User: The target is Cupin type-2 domain-containing protein.

Target sequence: MSIRTPRHLLFAGLALAFSLPALAHDESGEHEKITPLQEHALADVPGKKGLMVEVSYKPGQVSIPHLHQGAVFAYVLEGAVVSQLQGQQPVTYKAGDSWYEPANTPHLVSRNASESKPAKLLVWLLLDEKAPPLVPLKQ

Starting binder: QNEYDVLVDYVRERIRERLDDRLLRRIREYAKNDPEFRRAYPNVRSFEDVDRLLESSDEFAKRLYREFSFDILFEPQ

All structures and binding effects discussed here are computed predictions, not measurements.

What does Tyr10Leu+Glu13Phe+Phe70Leu do to the starting binder, our reference?

Advisor: It is predicted to diminish binding greatly. In the reference, Tyr10 in helix 1 rests against target His31, Ile64 and Pro136, while Phe70 in helix 5 meets target Glu39, Leu51 and Pro133. Binder Glu13 has no stable contact. The variant cannot be placed reliably on the target, so the responsible substitution is unclear.

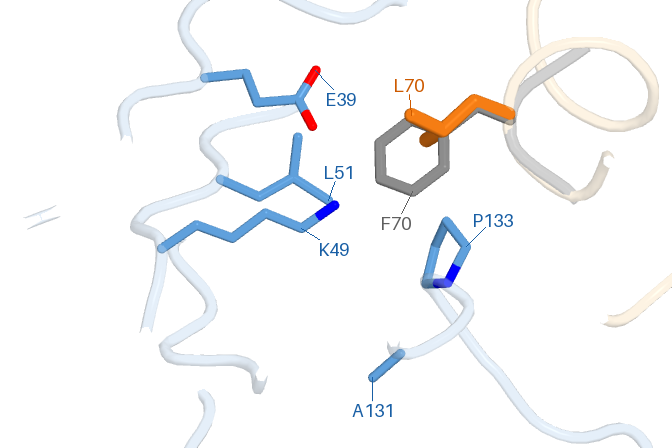
Phe70Leu overlaid on the reference pose near target Glu39, Leu51 and Pro133, with the old side chain gray, the new one orange and target residues blue. These views use one predicted model apiece and draw its polar contacts as dashes; the text counts only contacts that most of the models share.

User: What about Arg14Glu+Leu73Phe?

Advisor: This pair is predicted to be strongly deleterious. Binder Arg14 lies against target His31, and binder Leu73 against target Pro133 and Leu134. Reversing a charge or crowding a leucine site with a ring could disrupt the fit, but there is no dependable pose to show either.

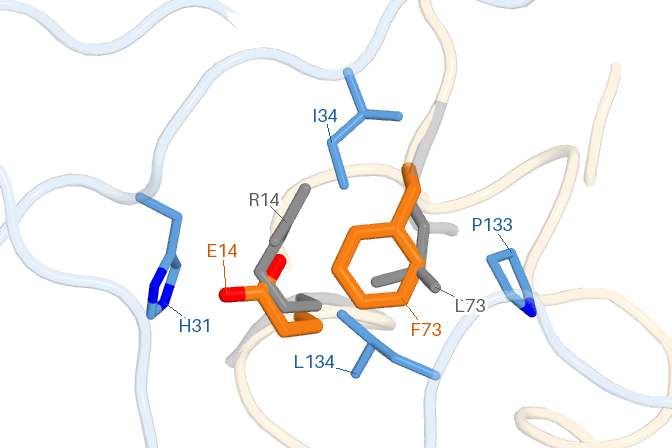
Arg14Glu and Leu73Phe with target His31, Ile34, Pro133 and Leu134.

User: And Asp5Ile+Arg14Asp+Phe70Met?

Advisor: The variant is predicted to diminish binding. Binder Asp5, in the N-terminal loop, touches target Lys138 and shares a backbone hydrogen bond with it. Isoleucine removes a negative charge near that lysine, binder position 14 again turns acidic, and position 70 loses its ring. The resulting contacts are too uncertain to interpret.

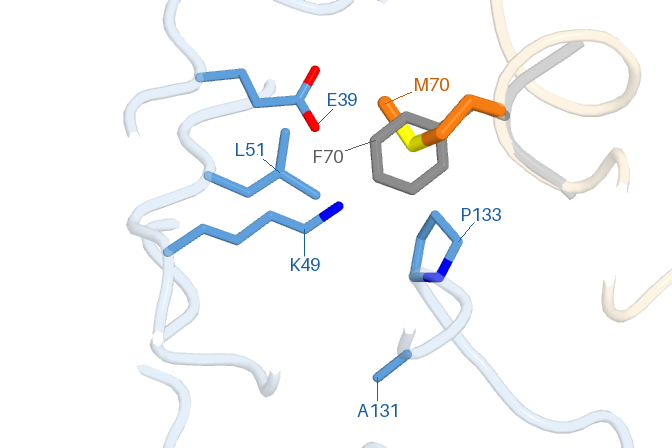
Phe70Met overlaid on the reference pose near target Glu39, Leu51 and Pro133.

User: How does Leu7Lys+Tyr10Leu fare?

Advisor: It is predicted to diminish binding sharply. Binder Leu7 contacts target Ile64, Pro136 and Lys138, with a backbone hydrogen bond to Pro136. A lysine here might repel target Lys138, while losing binder Tyr10 removes a broad ring from the same patch. Both explanations are inferences, as the variant's placement is unresolved.

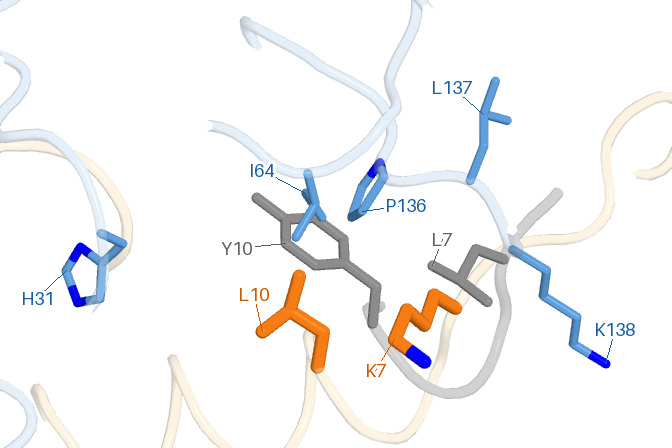
Leu7Lys and Tyr10Leu with target His31, Ile64, Pro136 and Lys138.

User: What happens with Val6Asp+Tyr65Phe+Phe70Trp?

Advisor: The combination is predicted to be deleterious. Binder Tyr65 leans on target Pro136 and hydrogen-bonds to the backbone of target Leu134, and phenylalanine lacks the hydroxyl for such a bond. Binder Val6 only grazes the target, and tryptophan adds bulk at position 70. Without a trustworthy pose, the cause stays open.

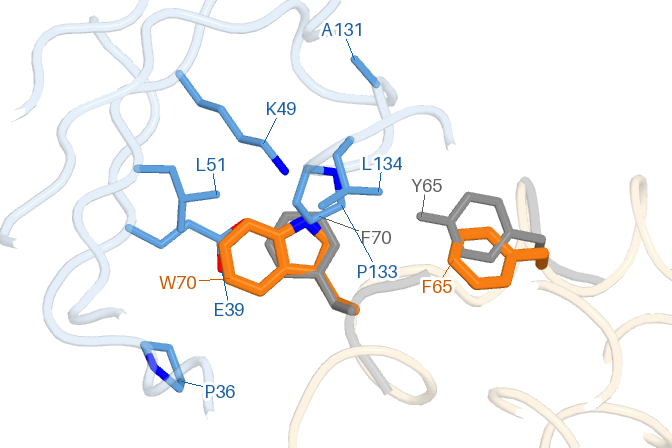
Tyr65Phe and Phe70Trp overlaid on the reference pose near target Leu51, Pro133 and Leu134.

User: And Val6Lys+Phe74Trp?

Advisor: These are predicted to be highly deleterious. Binder Phe74, in the C-terminal loop, sits among target Ile34, Pro36, Val53 and Pro133. Tryptophan may be too large for that hydrophobic patch, and binder Lys6 may sit poorly near target Lys138. No reliable pose emerges, and the starting binder remains the reference.

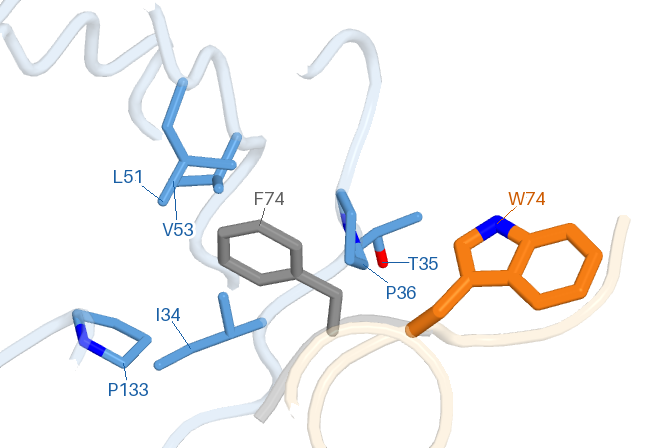
Phe74Trp with target Ile34, Pro36, Val53 and Pro133.

User: What about Asp5Glu+Leu7Asn+Glu75Gln?

Advisor: This variant is predicted to boost binding greatly and becomes the reference. Binder Glu5 keeps the backbone bond to target Lys138 and adds a salt bridge, plausibly through its longer reach. Binder Asn7 retains the backbone bond to target Pro136 and trades contact with target Ile64 for Leu137. Binder Gln75, like the glutamate, touches target Lys33 and pairs with the backbone of target Ile34. The pose also shifts, bringing binder Glu17 near the like-charged target Glu30. No single substitution can take the credit.

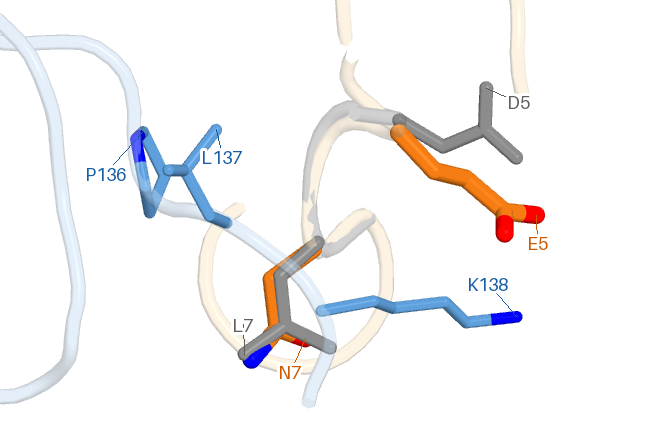
Asp5Glu and Leu7Asn near target Pro136, Leu137 and Lys138, with the earlier binder overlaid on the variant's pose.

User: What does Asn2Pro+Tyr30Phe do?

Advisor: It is predicted to be neutral and is not kept. Neither binder position 2, near the N-terminus, nor position 30, in helix 2, touches the target consistently before or after.

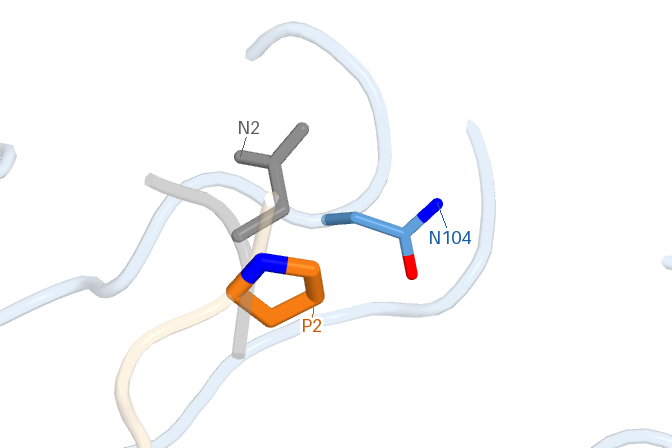
Asn2Pro with target Asn104.

User: And Glu17Arg+Phe70Leu+Phe74Lys?

Advisor: Together they are predicted to diminish binding. Binder Phe74 contacts target Ile34, Pro36, Leu51, Val53 and Pro133 in the reference, but lysine reaches only Pro36. Binder Leu70 keeps target Leu51 and Pro133 while losing Glu39 and Lys49. In the shifted pose, binder Arg17 preserves the hydrogen bond to target His31, and binder Glu13 gains one. Lost hydrophobic packing at position 74 is a likely contributor.

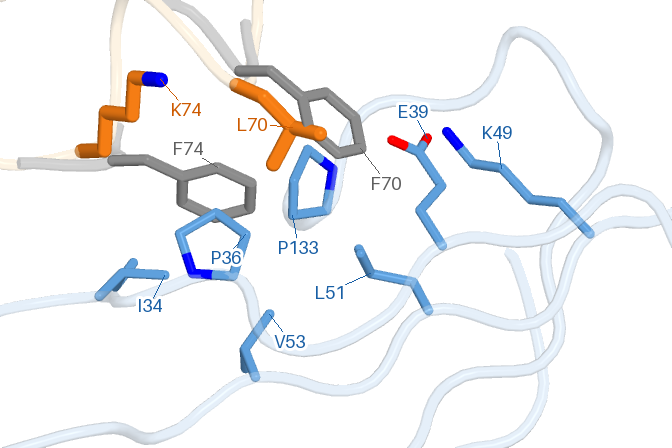
Phe70Leu and Phe74Lys with target Ile34, Pro36, Leu51, Val53 and Pro133.

User: How about Asn2Pro+Asp71Glu?

Advisor: The pair is predicted to leave binding about the same, so the reference stands. Binder Pro2 now brushes target Gln86, and position 71 in helix 5 has no lasting contact with either side chain. Binder Phe70 loses target Glu39 at no apparent net cost.

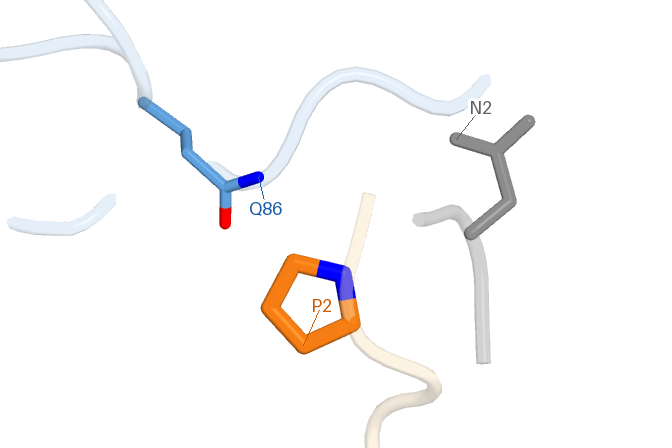
Asn2Pro near target Gln86, with the earlier binder overlaid on the variant's pose.

User: What comes of Asn7Glu+Tyr10Phe+Phe47Tyr?

Advisor: This set is predicted to be strongly deleterious, which the contacts do not readily explain. Binder Glu7 keeps the asparagine's partners and adds target Ile64, binder Phe10 keeps the tyrosine's partners, and position 47 in helix 4 still has no steady contact. The visible loss is the hydrogen bond from binder Glu17 to target His31.

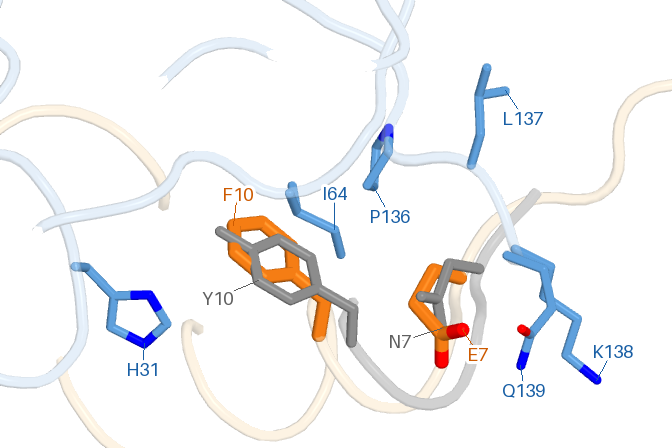
Asn7Glu and Tyr10Phe with target His31, Ile64, Pro136 and Lys138.

User: And Phe47Leu+Phe74Tyr?

Advisor: The variant is predicted to be neutral and is set aside. Binder Tyr74 holds target Ile34, Pro36 and Pro133 but gives up Leu51 and Val53. The pose moves, binder Leu73 loses target Leu134, and binder Leu47 stays out of the interface. A ring of similar size seems tolerated at position 74.

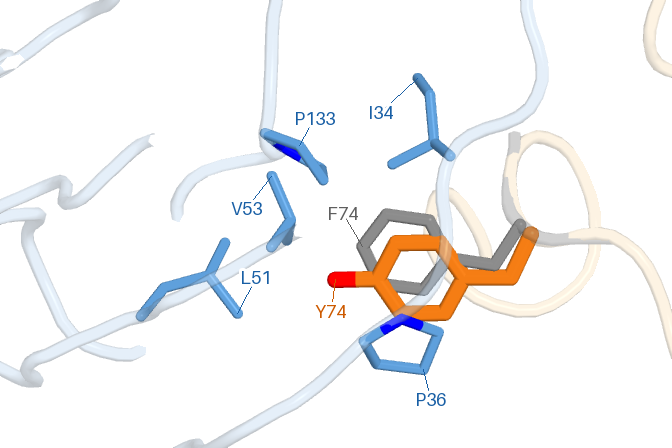
Phe74Tyr with target Ile34, Pro36, Leu51, Val53 and Pro133.

User: What about Val11Met+Asp71Glu?

Advisor: It is predicted to be beneficial and becomes the reference. Binder Met11 in helix 1 rests on target Pro136, as valine does, and binder Glu71 makes no stable contact. The pose shifts so that binder Tyr4 gains target Gln86, Leu108 and Gln139 while leaving Leu67, and binder Leu73 loses target Leu134. The longer methionine may reseat the binder, since Asp71Glu also appears in a neutral pair, but neither substitution is tested alone.

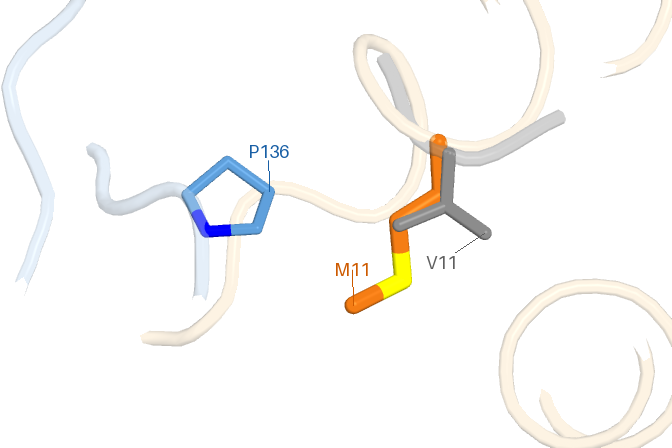
Val11Met with target Pro136.

User: How does Asn2Pro+Arg45Lys+Arg63Lys compare?

Advisor: Binding is predicted to be essentially unchanged, and the reference stays. Binder Asn2 hydrogen-bonds to target Gln139, whereas Pro2 bonds through its backbone to target Gln86, perhaps an even trade. Binder positions 45 and 63 keep their charge and remain without regular target partners.

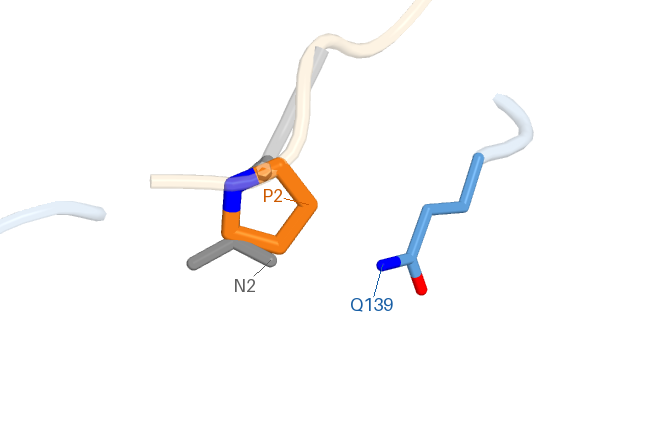
Asn2Pro with target Gln139.

User: And Asn7Asp+Phe70Arg+Gln75Leu?

Advisor: These are predicted to be neutral overall and are not carried forward. Binder Asp7 preserves the asparagine's contacts. Binder Arg70 exchanges packing against target Glu39, Leu51 and Pro133 for a salt bridge to Glu39. Binder Leu75 still touches target Lys33 but loses the backbone bond to target Ile34, and binder Tyr4 loses target Gln86. Gains and losses may cancel.

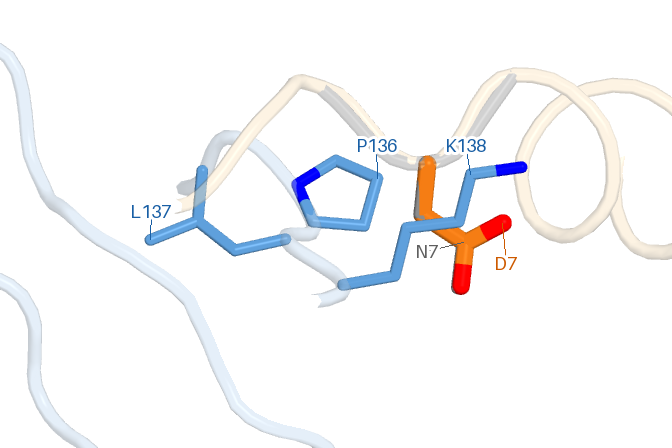
Asn7Asp near target Pro136, Leu137 and Lys138, with the earlier binder overlaid on the variant's pose.

User: What does Asn2Pro+Phe70Ser do?

Advisor: It is predicted to boost binding, making this the reference. The contacts do not account for it: binder Ser70 gives up the ring's packing against target Glu39, Leu51 and Pro133, and binder Pro2 replaces the hydrogen bond to target Gln139 with a glancing touch on Gln86. Earlier variants containing Asn2Pro are predicted to be neutral, which points toward the serine without isolating it.

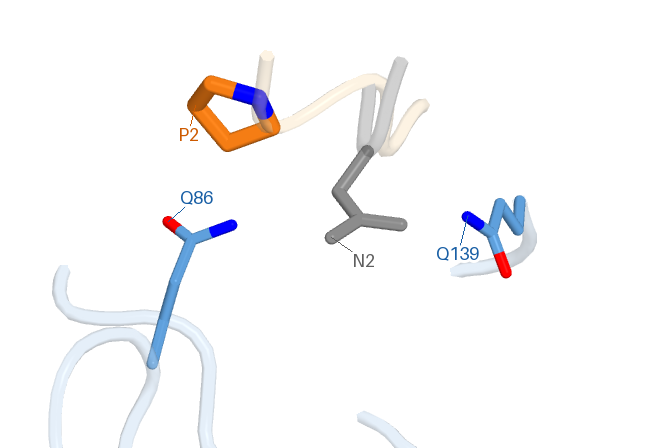
Asn2Pro with target Gln86 and Gln139.

User: And Glu17Ser+Arg66Val?

Advisor: This pair is predicted to be neutral, leaving the reference in place. Binder Ser17 loses the hydrogen bond to target His31, suggesting that bond is dispensable here. Binder Arg66 skims target Lys130, and valine lightly touches both that residue and target Pro132.

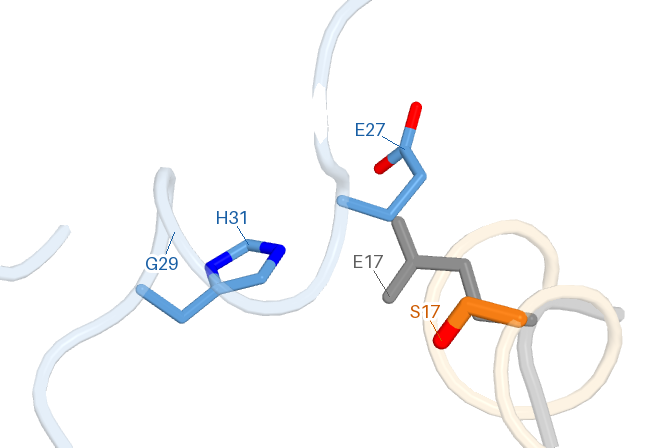
Glu17Ser with target Glu27, Gly29 and His31.

User: Which design is best overall, and what does this target want from a binder?

Advisor: The best carries Asn2Pro+Asp5Glu+Leu7Asn+Val11Met+Phe70Ser+Asp71Glu+Glu75Gln. Together these are predicted to boost binding greatly over the start, with a confidently modelled interface.

Final binder: QPEYEVNVDYMRERIRERLDDRLLRRIREYAKNDPEFRRAYPNVRSFEDVDRLLESSDEFAKRLYREFSSEILFQPQ

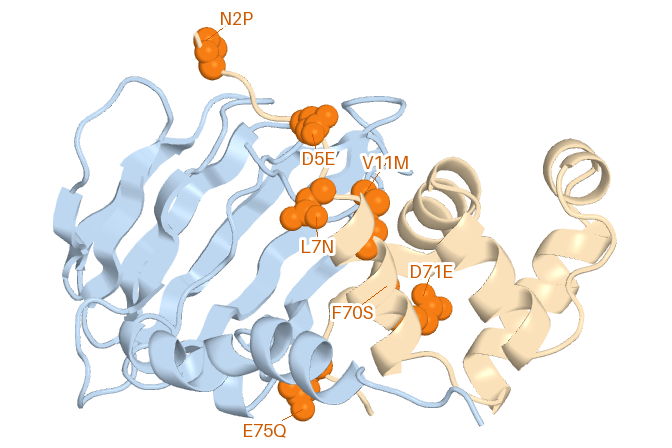
The final complex, with the target pale blue, the binder pale orange and side chains that differ from the start as orange spheres.

The predictions favor a binder that grips the target's proline-rich loop from Pro132 to Gln139. Binder Glu5 and Asn7 form backbone hydrogen bonds with target Lys138 and Pro136, while the ring of binder Tyr4 lies against target Gln86, Leu108 and the end of that loop. Glutamate suits position 5, although its salt bridge is absent from the final model, and a short polar side chain suits position 7. Binder Tyr10, Met11 and Tyr65 surround target Pro136 with aromatic and hydrophobic surface, and Tyr65 also bonds to the backbone of target Leu134. Binder Ser69 and Leu73 cover target Pro132 and Pro133, respectively.

On the target's strands, the predictions favor phenylalanine or tyrosine at binder position 74, against target Ile34 and Pro36, with binder Gln75 pairing backbones alongside. Binder position 70 needs no ring, and a small serine serves well.

The predictions disfavor variants that replace binder Tyr10, make Arg14 acidic beside target His31, put lysine or glutamate at position 7, or put lysine or tryptophan at position 74. The same holds for a charge at position 6 and phenylalanine at 65 or 73. Each caution rests on combined substitutions, so the individual effects remain inferred.